# A nanobody against a helicase-associated domain-containing protein

The starting design was a nanobody whose three binding loops lay across an arginine-rich helix of its target, a helicase-associated domain-containing protein.

Target sequence: MHPGQLTLLAQLGRDPVPAPGSQAGGQLPARERAFRRGLAAARFFLEREGHLDVPQRHIETLDDGDHVRLGQWLSNVRRRRSALSPQRQEALAELGL

Starting nanobody: QVQLQESGGGLVQAGGSLRLSCATSTHIGFLINAAWFRQAPGKEREFVAVLNLLEDTTDYANSVKNRFTISRDNAKNTVYLQMNSLKPEDTAVYYCAATWRVKLLTEPEAYDNWGQGTQVTVSS

Modelled complex:
Amino acid sequence: MHPGQLTLLAQLGRDPVPAPGSQAGGQLPARERAFRRGLAAARFFLEREGHLDVPQRHIETLDDGDHVRLGQWLSNVRRRRSALSPQRQEALAELGL
Amino acid sequence: QVQLQESGGGLVQAGGSLRLSCATSTHIGFLINAAWFRQAPGKEREFVAVLNLLEDTTDYANSVKNRFTISRDNAKNTVYLQMNSLKPEDTAVYYCAATWRVKLLTEPEAYDNWGQGTQVTVSS
């Protein structure tokens, strides 16, 4: 992995994605998996807390034990909302975002 | 508010095959796990198969292992259940279910969204 690739991902404000090939039979691209895990973390937080006013540094633990930097994820999707695909914008709208 | 619609049920002779389809009203990529359950008359709804849509991993009830295969077509927002070597004891209403939870779940209480069901009848 090149250092520039890690820096670019950090600049985009996205949570780190799993290394390629880290899961057996991985069929989905890493960007799609990261978005879905972010959505799952947001839904879990919303069900528990009743809102999505999530602290910037909050980390949400999913039911499989994986950690999502949910505060950073939400900040990123809110800032970049209009640049997301229509499908992703719709998914965020379903959460009330 | 995901809508699920099953199809493909029907009458088939023992030893035959059927493929069930579950169409979703949203992009399948917003769901993390999709599953099939079934309910025979007078029995509780029981787990059949689950697909983790994120990791592409599966689990099956022992009674259907090696005969049934759960799969998906992302372009069609559809989950499938291929049922081979059918037996009279496979007769039931089959339900599609989906959840945003990431862990593979075999309990019906873990599922937030359910279809209306499709009847499968296997004659001897």
């Amino acid at each position: 992995m090149h250092p520039g690739q890690l820096t670019l991902l950090a600049q985009l404000g996205r949570d780190p994605v799993p290394a390629p090939g880290s899961q057996a039979g991985g069929q989905l691209p890493a960007r799609e998996r990261a978005f879905r895990r972010g959505l799952a973390a947001a839904r879990f937080f919303l069900e528990r807390e009743g809102h999505l006013d999530v602290p910037q540094r909050h980390i949400e633990t999913l039911d499989d034990g994986d950690h999502v930097r949910l505060g950073q994820w939400l900040s990123n999707v809110r800032r970049r909302r209009s640049a997301l695909s229509p499908q992703r914008q719709e998914a965020l709208a379903e959460l009330g975002l | 508010q995901v809508q699920l619609q099953e199809s493909g049920g029907g009458l088939v002779q023992a030893g035959g095959s059927l493929r069930l389809s579950c169409a979703t009203s949203t992009h399948i990529g917003f769901l993390i796990n999709a599953a099939w359950f079934r309910q025979a008359p007078g029995k509780e709804r029981e787990f059949v198969a689950v697909l983790n849509l994120l990791e592409d991993t599966t689990d099956y009830a022992n009674s259907v292992k090696n005969r049934f295969t759960i799969s998906r077509d992302n372009a069609k927002n559809t989950v499938y259940l291929q049922m081979n070597s059918l037996k009279p004891e496979d007769t039931a209403v089959y339900y599609c279910a989906a959840t945003w939870r990431v862990k593979l779940l075999t309990e019906p209480e873990a599922y937030d969204n359910w279809g209306q069901g499709t009847q499968v009848t296997v004659s001897s």

Numbering is sequential along each chain and follows no antibody scheme. All structures and outcomes here were computed rather than measured, and real binding may differ.

In CDR1, H27, F30 and I32 rested on target Q87, A91 and R36, respectively. In CDR2, L54 lay among target R33, R36 and R37, E55 formed a salt bridge with R37, and D56 touched target Q27. CDR3 set W100 against target R43, F44 and E47, while V102 and K103 held the loop around target D63. Framework R72 sat close to the like charge of target R36. Each variant was made from the best design so far, called the baseline.

## The loops around the arginine-rich helix

If tested, the CDR1 replacement F30T should come out about level with the baseline. Threonine kept the contact with target A91 and added a hydrogen bond to target E94, but the nanobody shifted and its D56 left target Q27. Gain and loss may have cancelled.

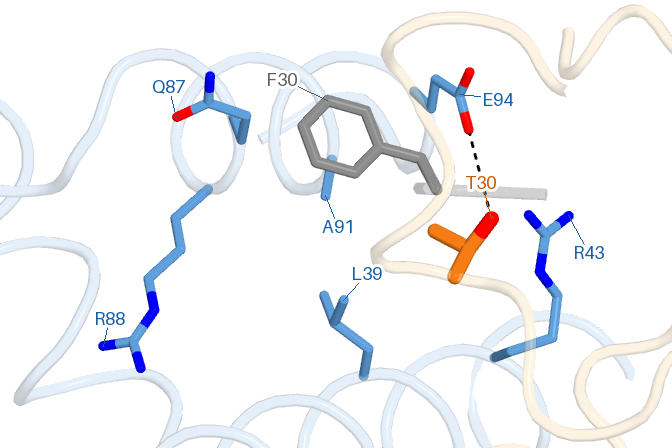
F30T, with the old side chain in gray, the new one in orange, and target residues including A91 and E94 in blue. Dashes in these pictures mark polar contacts in a single prediction; the text goes by what most predictions agree on, which may be fewer bonds.

With D56N in CDR2, predicted binding appeared essentially unaffected. Where aspartate had touched target Q27, the neutral amide lay against target G25 and G26, hydrogen-bonding to the G25 backbone. Binder L54 also gained a backbone hydrogen bond with target L28, without evident benefit.

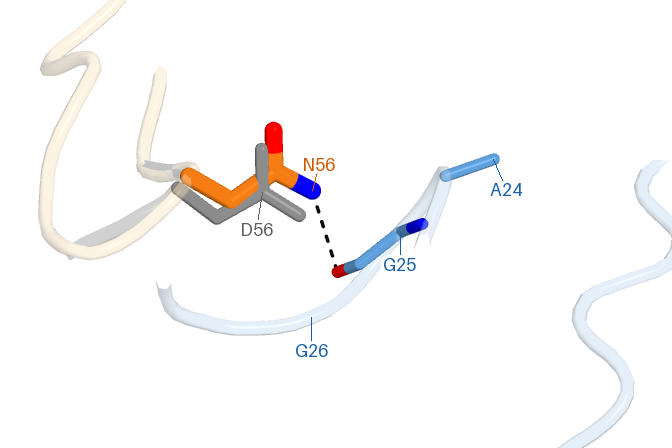
D56N beside target A24, G25 and G26, with the old binder laid onto the new pose.

Relative to the baseline, R101I in CDR3 weakened the predicted association. Arginine had only grazed target D63, yet the isoleucine variant could not be placed reliably. A positive charge may have suited this acidic neighbourhood even without close contact.

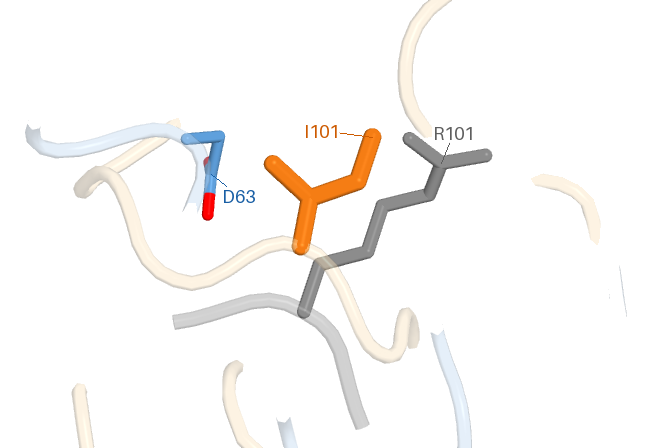
R101I and target D63.

Under the CDR2 replacement T57K, the interaction was expected to stay much the same. Neither threonine nor lysine touched the target consistently, so the added charge presumably found no partner.

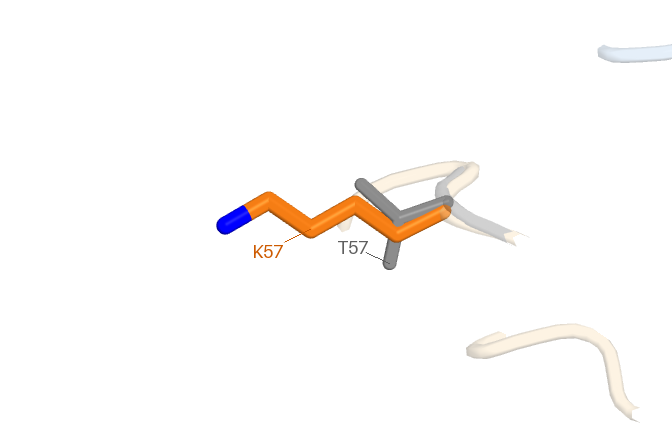
T57K, with the old binder laid onto the new pose and no target residue near enough to draw.

Next door, D56T was predicted to finish roughly even with the baseline. Position 56 traded target Q27 for G26 as the pose moved, and binder L54 and E55 both lost hold of target R37. The contacts did not explain why those losses were tolerated.

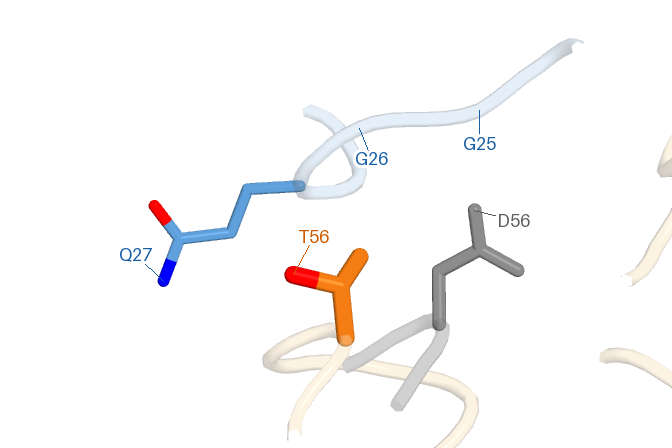
D56T beside target G25, G26 and Q27.

In the presence of F30V in CDR1, modelled binding appeared little changed. The smaller hydrophobic side chain met target L39 instead of A91, and the nanobody resettled, parting its L54 from target R37 and its D56 from target Q27. In this baseline the ring seemed dispensable.

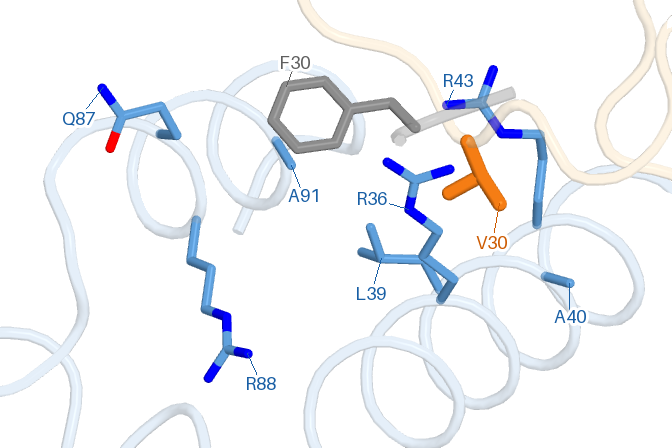
F30V among target residues including L39 and A91.

F30Y did not appreciably alter the computed association either. Tyrosine retained target A91, reached L39, R43 and E94, and hydrogen-bonded to R43. The cost of taking its hydroxyl out of water may have offset the wider contact.

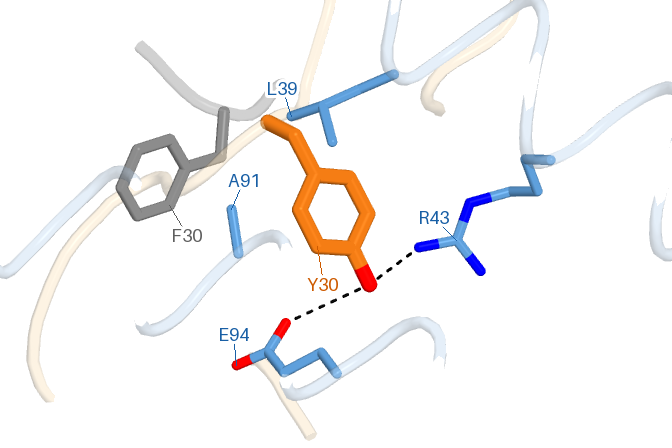
F30Y with target L39, R43, A91 and E94, the old binder laid onto the new pose.

Under L54F in CDR2, the modelled interaction was disfavoured. Leucine had fitted among target R33, R36 and R37, whereas phenylalanine yielded no dependable arrangement. The rigid ring was probably too bulky for the space between the arginines.

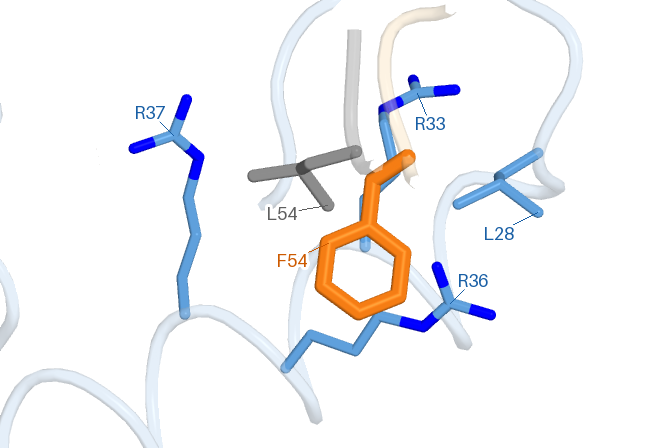
L54F laid onto the earlier pose, with target L28, R33, R36 and R37.

The CDR1 replacement I32E was expected to fall far behind the baseline. Isoleucine had leaned on target R36, and with glutamate the binding mode became uncertain. Although an acid can pair with arginine, this position probably needed a nonpolar surface against the arginine's hydrocarbon stem.

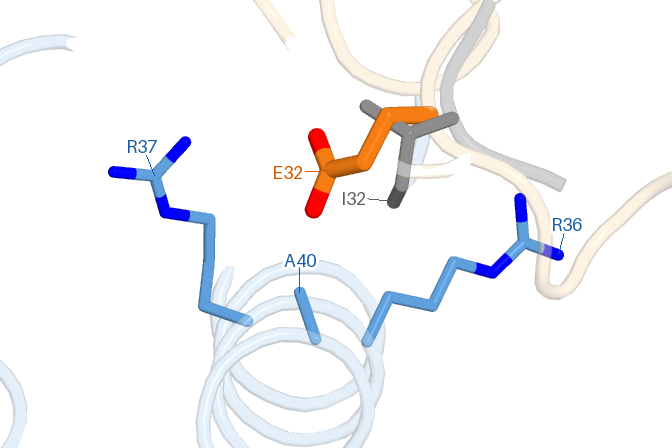
I32E near target R36, R37 and A40.

## The rim and the centre of the interface

With I28T in CDR1, predicted binding appeared enhanced, and this variant succeeded the starting design as the baseline. Neither side chain made steady contact with the target. However, binder G29 gained a backbone hydrogen bond to target R43, and binder F30 reached target F35 and R36. Threonine may have acted indirectly, by letting the loop settle differently.

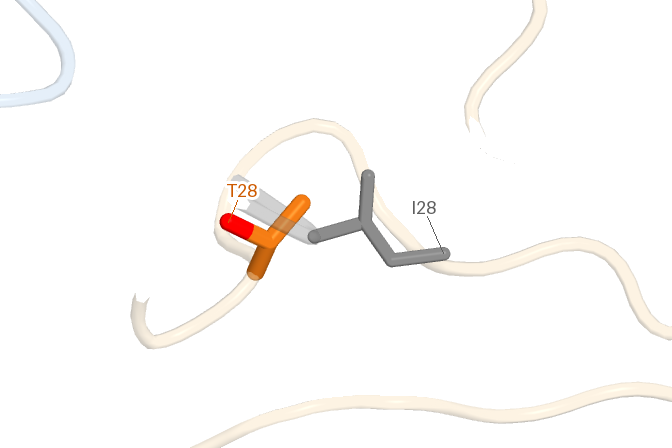
I28T, with no target residue close enough to be drawn.

Relative to this new baseline, L54E in CDR2 greatly weakened the computed association. Leucine's seat among target R33, R36 and R37 gave way to a complex with no trustworthy geometry. Taken with L54F, this suggested that the site favoured moderate size and nonpolar character over an opposite charge.

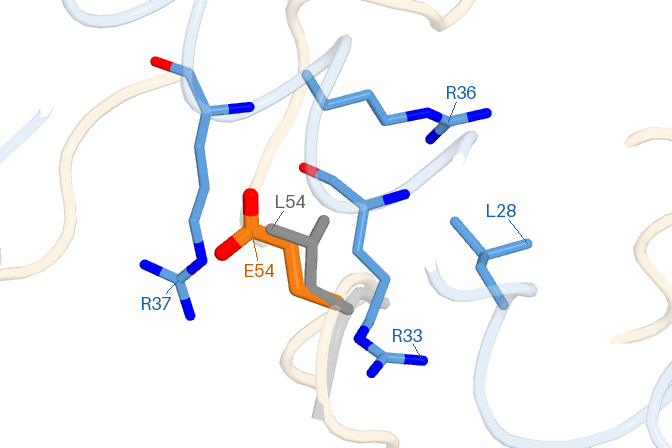
L54E laid onto the earlier pose, with target L28, R33, R36 and R37.

Under V102A in CDR3, the predicted interaction was favoured, and the replacement joined I28T in the baseline. Like valine, alanine touched target L62 and D64 and made a backbone hydrogen bond to D63. Elsewhere, framework R72 lost a contact with target G26. The smaller side chain may have fitted the target loop more easily, though the contacts showed no clear cause.

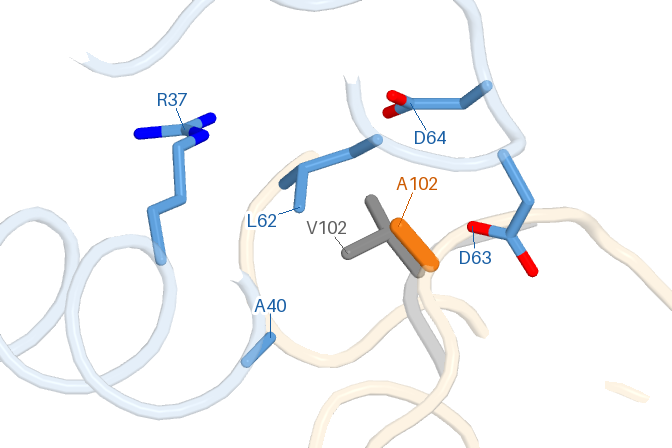
V102A beside target residues including L62, D63 and D64.

## The helix faces and the glycine-containing loop

If tested, G29D in CDR1 should come out behind the baseline. Glycine by then only brushed target L39 and R43. Aspartate made a backbone hydrogen bond to target R36 but approached the like charge of target E32. Binder L54 and E55 gained contacts with target L28 and Q27, while binder F30 left target A91 and framework N74 lost its hydrogen bond to target G26. Repulsion or the loss of glycine's flexibility may have outweighed the gains.

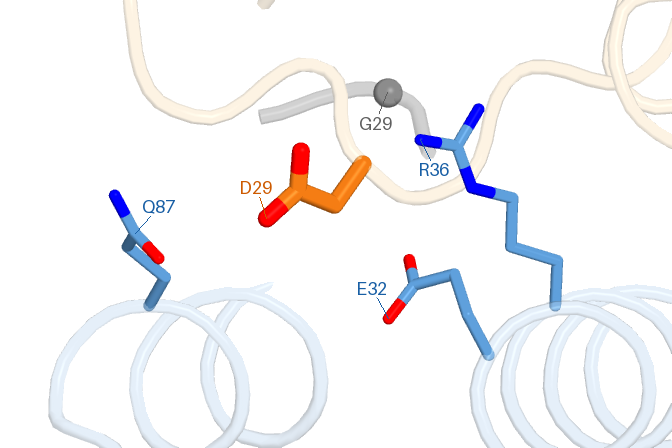
G29D with target E32, R36 and Q87, the old binder laid onto the new pose.

When D56T was introduced into CDR2 of this baseline, modelled binding appeared sharply diminished. Aspartate had scarcely reached target Q27, whereas threonine pressed against G26 and Q27, and the pose moved. Binder T28 and W100 picked up target E94 and L39, respectively, but W100 left target F44 and E47, and binder R101 lost its salt bridge to E47. A replacement tolerated in the starting design was now costly, perhaps because this time the movement disturbed CDR3.

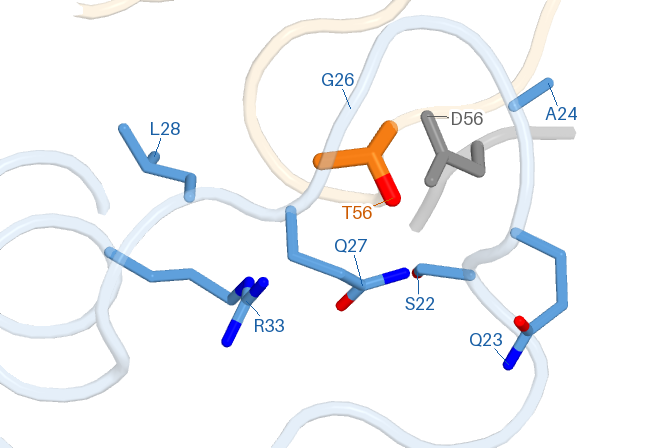
D56T among target residues including G26, Q27 and L28.

Compared with the baseline, E55D in CDR2 left the predicted association about the same. The shorter acid gave up the salt bridge to target R37 and merely skimmed target Q27. A new backbone hydrogen bond between binder L54 and target L28, together with contact between binder D56 and target G26, may have compensated.

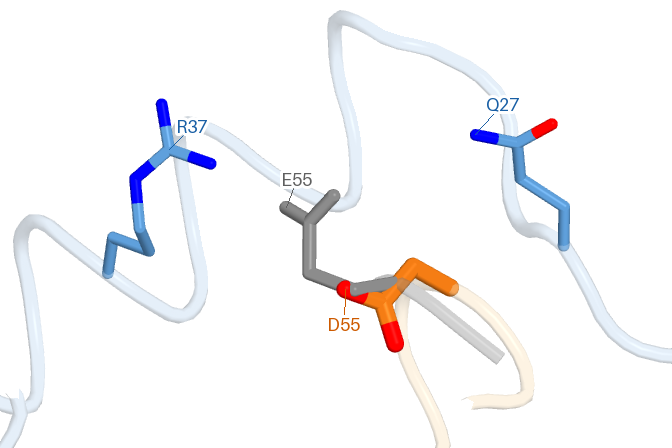
E55D with target Q27 and R37.

Under F30L in CDR1, the computed interaction was disfavoured. Phenylalanine now bridged two target helices, touching E32, F35, R36 and L39 on one and Q87, R88 and A91 on the other. Leucine reached only target L39, A91 and E94, and new bonds from binder E55 to target Q27 and R33 did not make up the difference. Since replacements here had been neutral in the starting design, the ring probably mattered only once it was so extensively engaged.

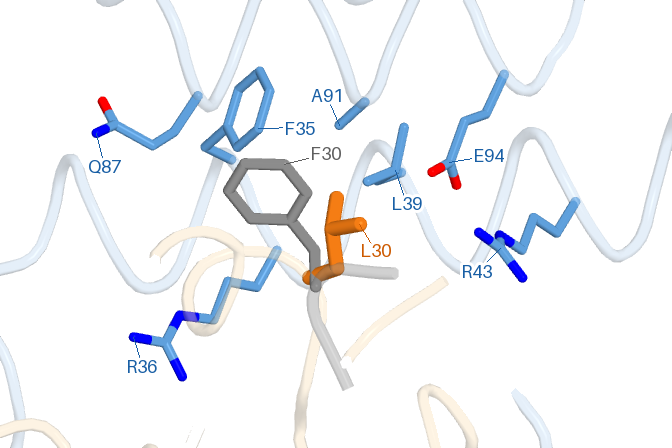
F30L among target residues including F35, L39, A91 and E94.

The CDR2 replacement L53V was predicted to trail the baseline by a wide margin. Leucine had made only glancing contact with target L28 and R36. Valine formed a backbone hydrogen bond to R36 in a shifted pose, where binder H27 met target Q87 and binder E55 paired with target R33. However, binder F30 lost target L39 and A91, and framework N74 lost its bond to target G26. Leucine may have supported a loop shape that the shorter, beta-branched valine could not.

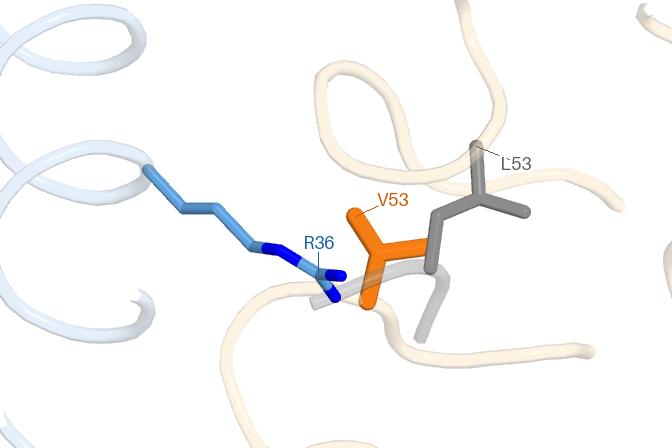
L53V and target R36, with the old binder laid onto the new pose.

## CDR3 and the acidic patch

In the presence of R101D in CDR3, predicted binding appeared greatly diminished. In this baseline arginine lay against target F44 and formed a salt bridge with E47, while the aspartate variant found no convincing placement. Repulsion from target E47 and D63 was a plausible cause. Together with R101I, the result pointed to a need for arginine's charge, its reach, or both.

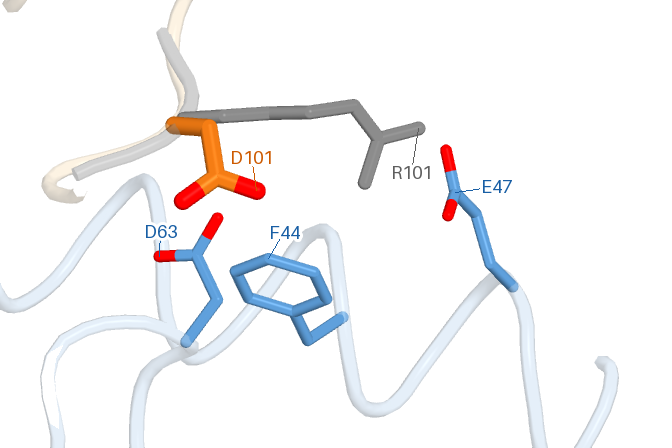
R101D laid onto the earlier pose, with target F44, E47 and D63.

## The interface as a whole

The best design carried I28T and V102A. It was predicted to be far better than the start, and its interface was modelled with confidence.

Final nanobody: QVQLQESGGGLVQAGGSLRLSCATSTHTGFLINAAWFRQAPGKEREFVAVLNLLEDTTDYANSVKNRFTISRDNAKNTVYLQMNSLKPEDTAVYYCAATWRAKLLTEPEAYDNWGQGTQVTVSS

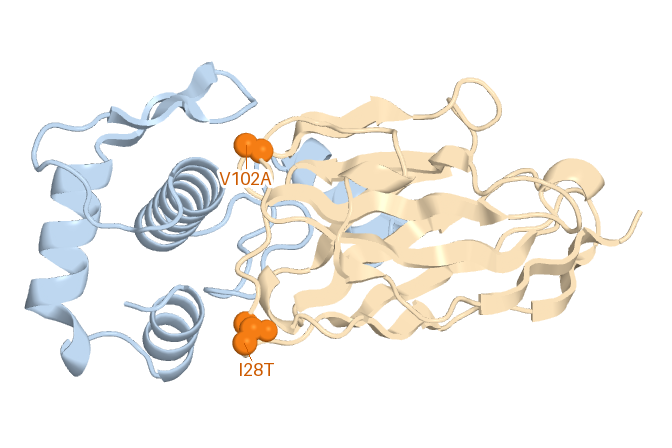
The final complex, with the target in pale blue, the binder in pale orange, and the side chains changed by I28T and V102A as orange spheres.

The predictions favoured a binder that met this target's arginine-rich helix with nonpolar side chains: phenylalanine at 30, bridging to the neighbouring helix, isoleucine at 32 against target R36, and leucine at 54 among the arginines. In CDR3, they favoured arginine at 101 beside target F44 and E47, and a small alanine at 102, which joined K103 in backbone hydrogen bonding to target D63. Binder W100 covered target A40, R43, F44 and E47, while binder L31 and N74 hydrogen-bonded to target R36 and G26, though these positions, like 103, were never varied.

At the binder's margins, the predictions preferred threonine at 28, glycine at 29 and leucine at 53, and accepted either acid at 55. They argued against acids at 29, 32, 54 and 101, phenylalanine at 54, isoleucine at 101 and, once I28T and V102A were present, leucine at 30, valine at 53 or threonine at 56. Nonpolar fit against the target's arginines appeared to count for more than added negative charge.